A tryptophan on one of the target's strands was the most distinctive residue of this site, which it shared with tyrosines, acidic side chains and a small hydrophobic helical patch. The target was the periplasmic divalent cation tolerance protein from Stakelama, and the binder was a nanobody. The structures here were all computed, so every effect on binding is a prediction and not a measurement.

Target sequence: MSDTMMLVHTTFPDAATAKAVARELVEARFAACANVMAPCQSIYHWQDGIAEDPEVPVLFKTAIPLTDRLCARLTALHPYDVPVIEHWIAHAAPPAIAWVHASTGA

Starting nanobody: EVQLVESGGGLVQTGGSLRLSCTASGSISNFRQIGWYRQVPGTQYELVAGIVRNIFLVYEDSVKGRFTISRDNAKNTLYLQMNSLKPEDTGMYYCAGILRGSRHFSWGQGTQVTVSS

The two are predicted to dock like this:
Amino acid sequence: MSDTMMLVHTTFPDAATAKAVARELVEARFAACANVMAPCQSIYHWQDGIAEDPEVPVLFKTAIPLTDRLCARLTALHPYDVPVIEHWIAHAAPPAIAWVHASTGA
Amino acid sequence: EVQLVESGGGLVQTGGSLRLSCTASGSISNFRQIGWYRQVPGTQYELVAGIVRNIFLVYEDSVKGRFTISRDNAKNTLYLQMNSLKPEDTGMYYCAGILRGSRHFSWGQGTQVTVSS
Repeated sequence: MSDTMMLVHTTFPDAATAKAVARELVEARFAACANVMAPCQSIYHWQDGIAEDPEVPVLFKTAIPLTDRLCARLTALHPYDVPVIEHWIAHAAPPAIAWVHASTGA
Repeated sequence: EVQLVESGGGLVQTGGSLRLSCTASGSISNFRQIGWYRQVPGTQYELVAGIVRNIFLVYEDSVKGRFTISRDNAKNTLYLQMNSLKPEDTGMYYCAGILRGSRHFSWGQGTQVTVSS
């Protein structure tokens, strides 16, 4: 078994939405874990100016083979038209990797 | 621009009920997310109950089982049925949503809910 897992990250417009989507995806075993983080201040280009608003980041931990399914499900549940959903490979100790696979069935 | 107008707030005793209404000036089905927000003193607005992508219902943990969000698309109206009210539910309640093609909330003017002991 590889020593890698996938981290998947997105932001939500509020904490209640972030928590509800995170819970749904963990319960359905698309991810082993979701960290619903403290609000951040997002600063970004919007139309012809700079927008600023709070968002709630969520970091999901899942098995590599589930990456596309998790991202698709996140898009389907996300309140934005085009949410930015990022992912990257992470390394972890063997017990953490085993736990991710057991929790997701991968 | 879509305008949102709330009504139904008021004074009620602990254990009582209120029904909030939010009427949209355009099609309410054009909101990717629409819901009820309340302002907690000294903090930002928090989502109380919402509808995401027209099907996924979201409730804050403290209101689950007591509050029910619903909508009537023909009347372009969103409702919040609030039962078993507690003093902690006191606050200004806003109807707000994110329209298709936007990342920003459209906000109503708010309606006051006061729950007395």

Numbering runs sequentially along each chain, with no antibody scheme, and substitutions always refer to the binder. At the start, the nanobody's CDR3 lay against the target's W46 and Y80, CDR1 met the target loop carrying P79 and D81, and CDR2 covered the helical patch around the target's A20.

Round 1 tried Q33R/R100Y/R103K, for which the model expected binding to fall sharply. No reliable pose emerged. In the starting design, Q33 in CDR1 had hydrogen-bonded to the target's D14 and T17, while R103 in CDR3 had rested on target W46 and Y80 and formed a salt bridge with target E55. R100 had only grazed the target. Disturbing either well-connected position could have been responsible.

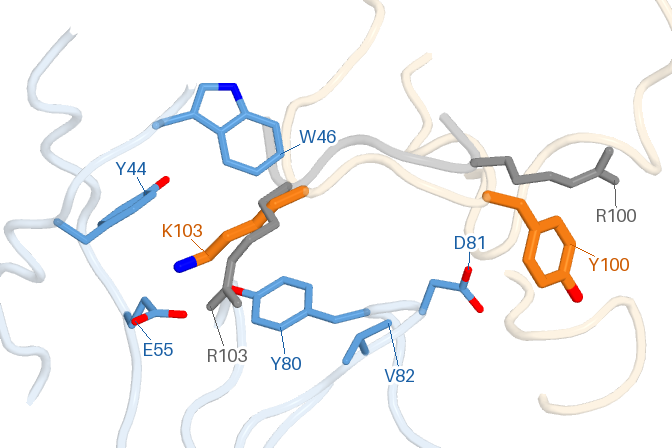
R103K and R100Y near target Y44, W46, E55, Y80 and D81, with old side chains in gray, new ones in orange and target residues in blue. The close-ups each come from a single predicted structure, whose polar contacts are dashed; a bond that most other predictions lack is treated as absent in the text.

Round 2 made V58W in CDR2, which seemed to leave predicted affinity lower. Valine had sat against the target's A16 and A20, and tryptophan kept only A20. Contacts changed elsewhere too, with binder Q33 and L47 both losing target D14. The indole was probably too bulky to lie on this helix without displacing its neighbors.

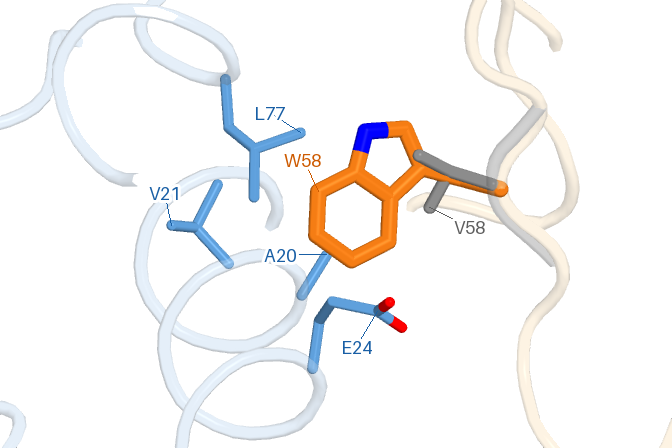
V58W near target A20, V21, E24 and L77, with the old binder laid onto the new pose.

Round 3 introduced S102V, and the complex was predicted to be less stable. Serine had only brushed the target's W46 and D81, and valine still just brushed W46. However, binder H104 lost its hydrogen bond to target Y44, so the branched side chain may have nudged CDR3 out of position.

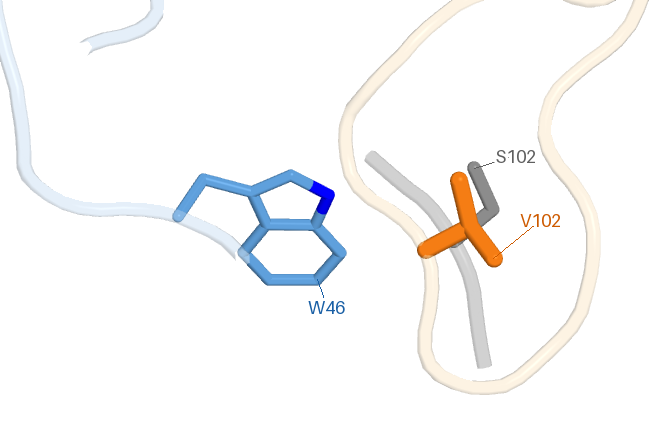
S102V beside target W46.

Round 4 combined F56E/G101F/R103K, and with these in place the nanobody was predicted to bind far worse. The model could not settle on a pose. F56 had covered the target's A20, V21 and L77, a greasy surface ill suited to glutamate. G101 had hydrogen-bonded through its backbone to target D81, an arrangement a large ring might disrupt. Neither effect could be separated from the change at binder position 103.

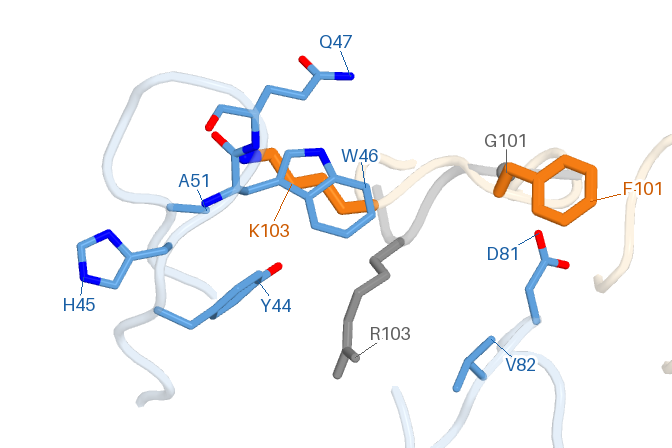
R103K and G101F near target Y44, W46 and D81, with the variant laid onto the earlier design's pose.

Round 5 tested F56P, best thought of as a downgrade to predicted binding. Proline made no lasting contact where phenylalanine had covered the target's A20, V21 and L77. The pose shifted, bringing binder R32 onto target Y80 but pulling binder Q33 away from target D14 and T17. Losing the ring and constraining the CDR2 backbone could both have contributed.

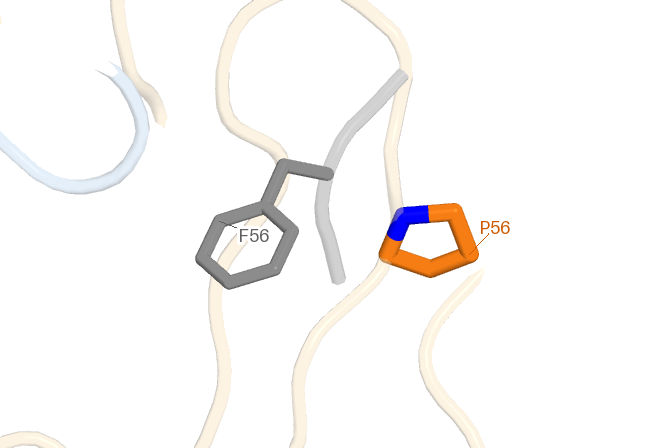
F56P with the old binder laid onto the new pose, and no target residue close enough to be drawn.

Round 6 made H104R in CDR3, and the model expected binding to rise. Histidine had hydrogen-bonded to the target's Y44 and W46 and leaned on W46. Arginine gave up those hydrogen bonds, stayed against W46 and reached on to the target's A51 and D53, forming a salt bridge with D53. Its length and charge apparently suited an aromatic surface with an acid beside it. This became the best design so far and the base for what followed.

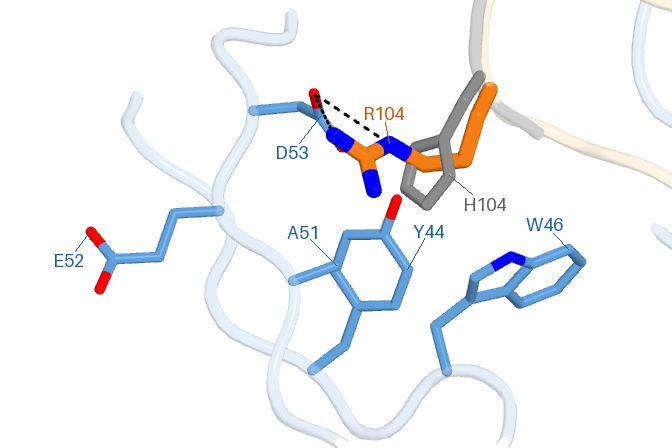
H104R among target Y44, W46, A51, E52 and D53.

Round 7 applied R32K/F56I/R104Y, which appeared to leave predicted affinity much lower. No dependable pose was found. Tyrosine could not reproduce R104's salt bridge to target D53, isoleucine offered less surface to the target's helical patch, and lysine shortened the side chain that had paired with target D81. Any of these might have mattered.

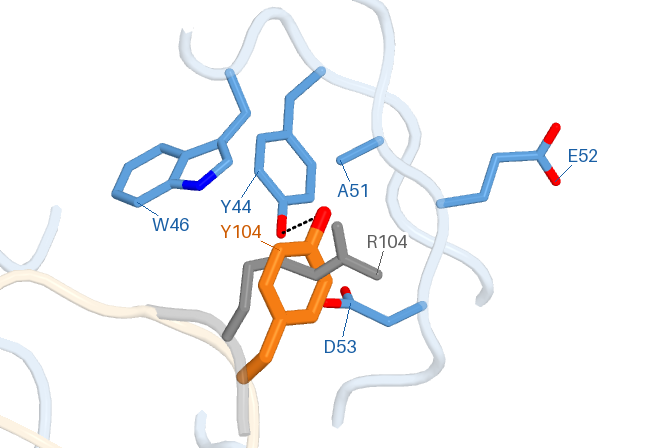
R104Y near target Y44, W46, A51 and D53.

Round 8 gave the binder V58I/R100Y/R103Y, and the complex was predicted to be far less stable. The model offered no trustworthy placement. R103 had lain against the target's Y44, W46 and Y80 while pairing with target E55, and tyrosine lacked the charge for that pairing. Isoleucine also added bulk where valine had met target A16, T17 and A20, so the cause remained open.

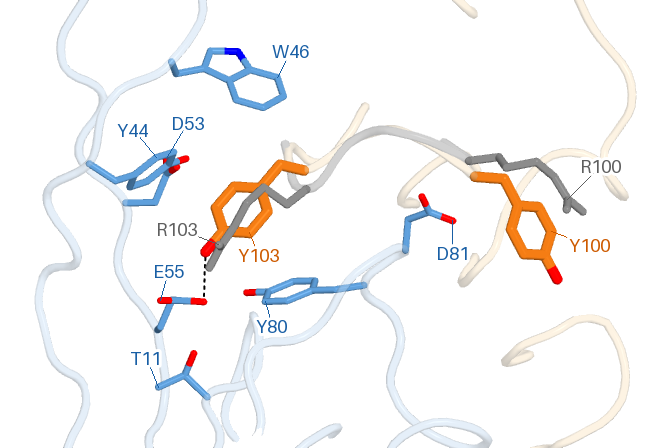
R103Y and R100Y near target Y44, W46, E55, Y80 and D81.

Round 9 used Q33N/R100K/R103K, with which the nanobody was expected to bind much worse. Asparagine kept the contact with target P79 but missed glutamine's hydrogen bonds to target D14 and T17. K103 stayed on the target's Y44 and Y80 but lost W46 and the E55 salt bridge, while binder position 100 remained peripheral. Though chemically conservative, the shorter side chains seemed to fall short of their partners.

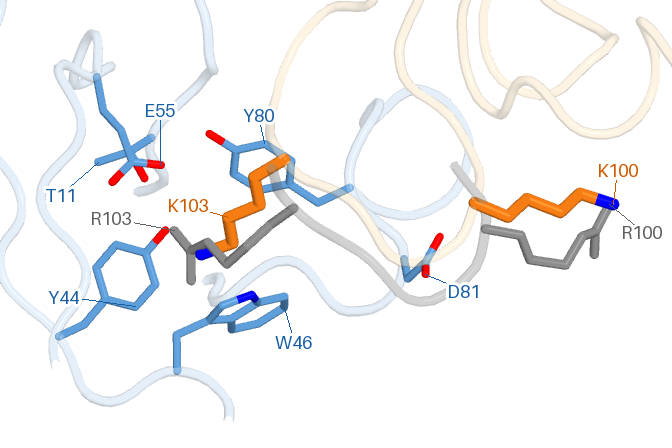
R103K and R100K near target Y44, W46, E55, Y80 and D81.

Round 10 tried V52L in CDR2, a step down in predicted binding. Valine had rested on the target's P79, whereas leucine only skimmed target T17, V21 and L77. Binder Q33, Y37 and L47 all lost contacts with target D14. With these neighbors, the longer side chain appeared to unsettle the surrounding interface.

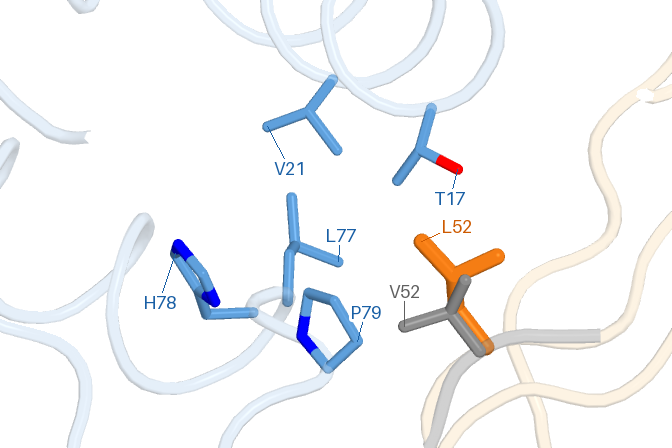
V52L near target T17, V21, L77 and P79.

Round 11 brought in R32G/I98F/G101S, for which the model expected weaker binding. Glycine removed R32's salt bridge to target D81, and S101 lacked the backbone hydrogen bond that G101 had made to the same aspartate. F98 touched the target's P13 and Y80 much as isoleucine had. Releasing D81 was a plausible cause, though the substitutions were not tested separately.

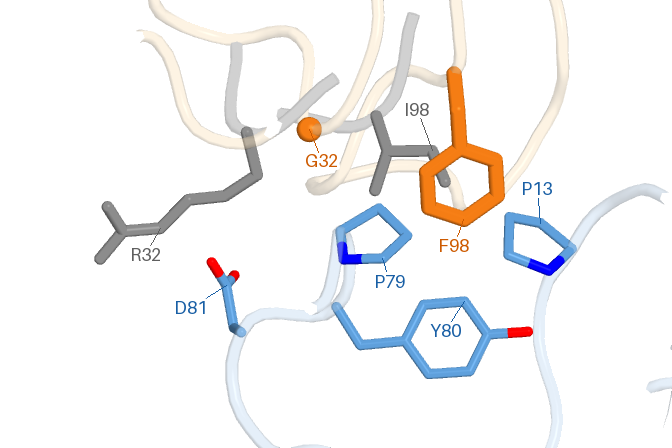
I98F and R32G near target P13, P79, Y80 and D81.

Round 12 made R53Y/I98V/R103K, which seemed to lower predicted affinity. Binder R53 had hydrogen-bonded to the backbone of target T75, H78 and Y80, while tyrosine merely grazed target A76. Binder R32 took over part of that bonding. V98 fell away from the target's P13 and Y80. Here K103 kept all of arginine's partners, including target E55, which pointed suspicion toward the other substitutions.

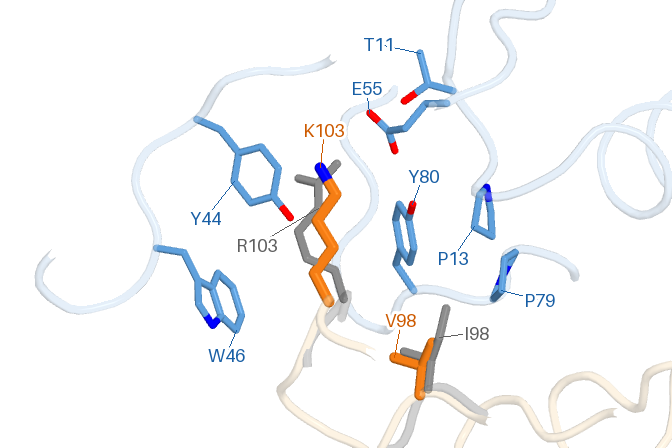
R103K and I98V near target P13, Y44, W46, E55 and Y80.

Round 13 introduced R32D/F56H/V58T, and the computed complex was far less stable. No convincing pose came out. Aspartate put a negative charge where arginine had paired with target D81, and histidine and threonine made the CDR2 surface facing target A20 more polar. Charge repulsion and poorer hydrophobic contact were both reasonable explanations.

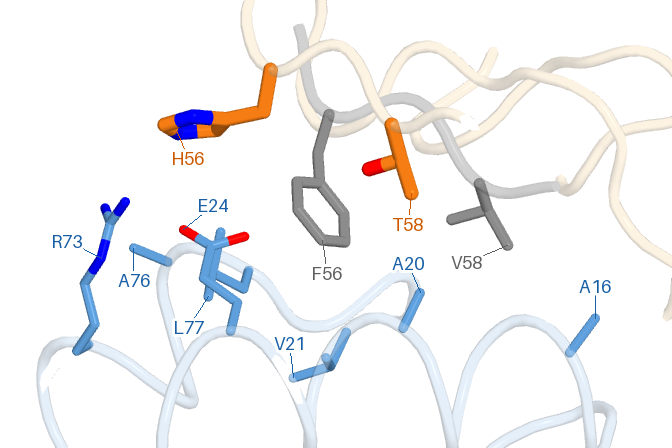
F56H and V58T near target A16, A20, V21, E24 and L77.

Round 14 combined Q33L/V52L/I55V, and with these the nanobody was predicted to bind better. L33 gave up glutamine's hydrogen bonds but stayed on the target's P79, and this time L52 rested on P79 too. Binder position 55 had no consistent contact before or after. Binder Y37 settled against target D14 and binder R53 against target L77, although binder F56 lost target V21 and L77.

The leucines may have formed a better hydrophobic seat for the proline, but the contacts did not clearly explain the gain. Since V52L alone had lowered predicted binding, its effect apparently depended on its company. All three substitutions were carried forward in the new best design so far.

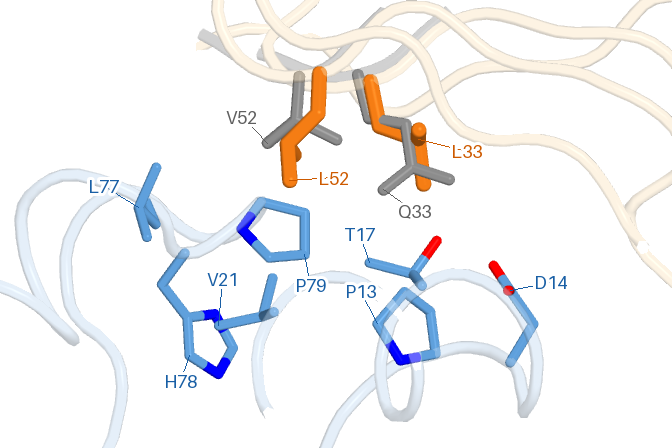
Q33L and V52L near target D14, T17, L77 and P79.

Round 15 tested R53M/V58F/R103I, a major downgrade to predicted binding. The model could not place this variant with confidence. Methionine could not donate R53's hydrogen bonds to the backbone of target T75, A76, H78 and Y80, and isoleucine could not pair with target E55. Phenylalanine also added bulk over target A16 and A20, so no single substitution could be blamed.

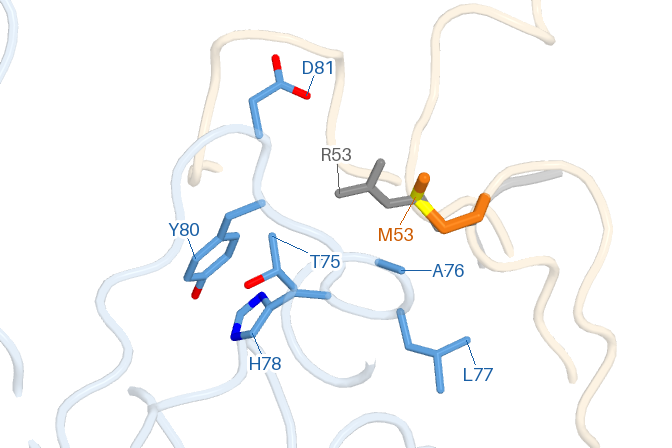
R53M near target T75, A76, L77, H78 and Y80.

Round 16 restored the original histidine with R104H, and the model expected binding to drop steeply. Arginine's contacts with target W46 and A51 and its salt bridge to target D53 gave way to a hydrogen bond with D53. Binder Y37 and L47 also lost target D14, and binder L52 lost target P79. Together with round 6, this supported arginine here on both backgrounds.

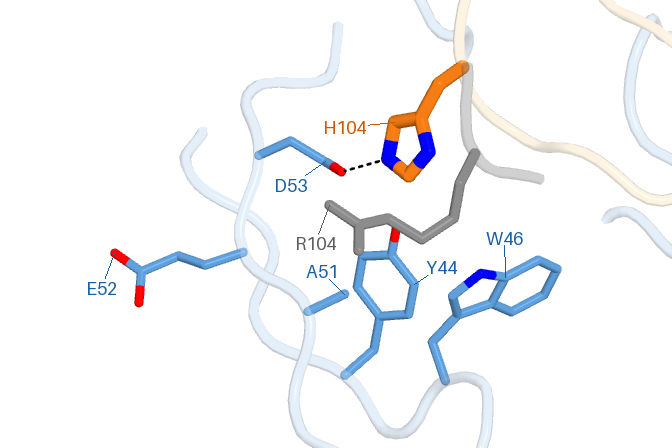
R104H near target Y44, W46, A51 and D53.

Round 17 made R104G, which appeared to leave predicted affinity lower. Glycine held none of arginine's contacts with the target's W46, A51 and D53, and binder R53 lost its hydrogen bond to the backbone of target Y80. The loss was milder than with histidine, which the contacts at this position alone did not explain.

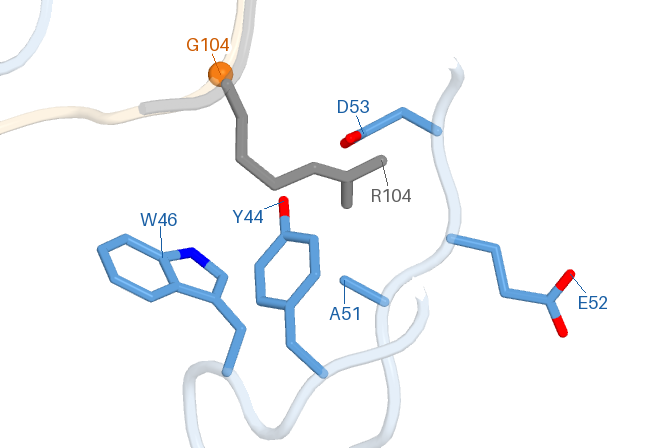
R104G near target Y44, W46, A51 and D53.

Round 18 gave the binder V58L, and the complex was expected to be less stable. Leucine left the target's A16 and A20 for E24. Binder Y37 and L47 both lost target D14 and picked up contacts along the helix. As with tryptophan, a larger side chain seemed to push the nanobody off the seating that valine allowed.

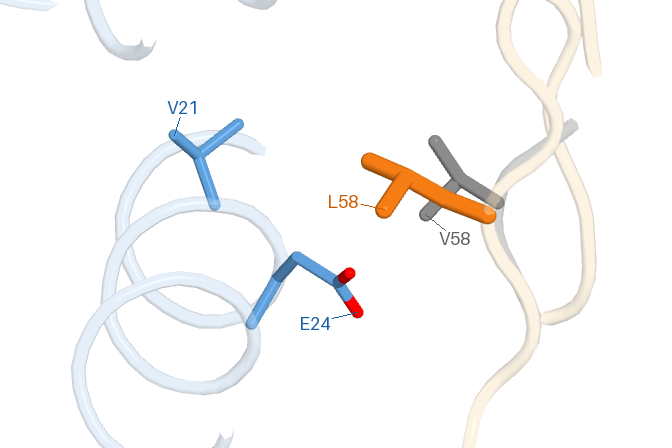
V58L near target V21 and E24, with the old binder laid onto the new pose.

Round 19 tried R100T, with which the nanobody was predicted to bind worse. Both side chains only grazed the target's D81, and binder R32 even gained contact with that residue, so the contacts did not account for the result. Losing a positive charge near an acidic surface was one possibility.

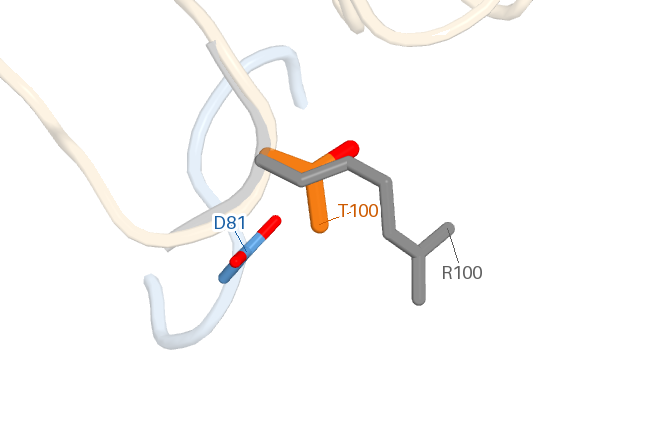
R100T beside target D81.

The best design overall was the one from round 14, carrying Q33L/V52L/I55V/H104R. Its predicted binding was far better than that of the starting nanobody, and its interface was modeled with confidence.

Final sequence: EVQLVESGGGLVQTGGSLRLSCTASGSISNFRLIGWYRQVPGTQYELVAGILRNVFLVYEDSVKGRFTISRDNAKNTLYLQMNSLKPEDTGMYYCAGILRGSRRFSWGQGTQVTVSS

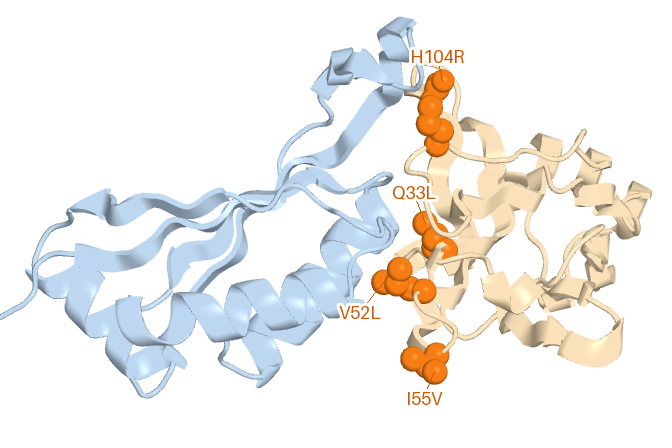
The whole final complex, with the target in pale blue, the binder in pale orange and the side chains that differ from the start as orange spheres.

For this target, the predictions favored long, positively charged side chains where aromatic and acidic residues sat together. The clearest case was binder R104, lying on target W46 and pairing with target D53. Binder R103 played a similar part with the target's Y44, W46, Y80 and E55, while binder R32 paired with target D81 and binder R53 hydrogen-bonded to the target backbone at T75, A76, H78 and Y80. Those arginines were only ever replaced alongside other substitutions, so the case for each was less direct.

Elsewhere the predictions favored hydrophobic side chains of the right size: binder L33 and L52 together on target P79, binder I98 on target P13 and Y80, binder F56 over target A20, and a compact valine at binder position 58 against target A16 and A20. The best design also kept binder G101's backbone bond to target D81, framework Y37 and L47 against target D14, and framework D61 paired with target K19.

The changes the predictions disfavored were extra bulk at binder position 58, proline at 56, histidine or glycine at 104, and V52L on its own. Even the lightly contacting binder S102 and R100 were better left alone, as the single substitution tried at each lowered predicted binding.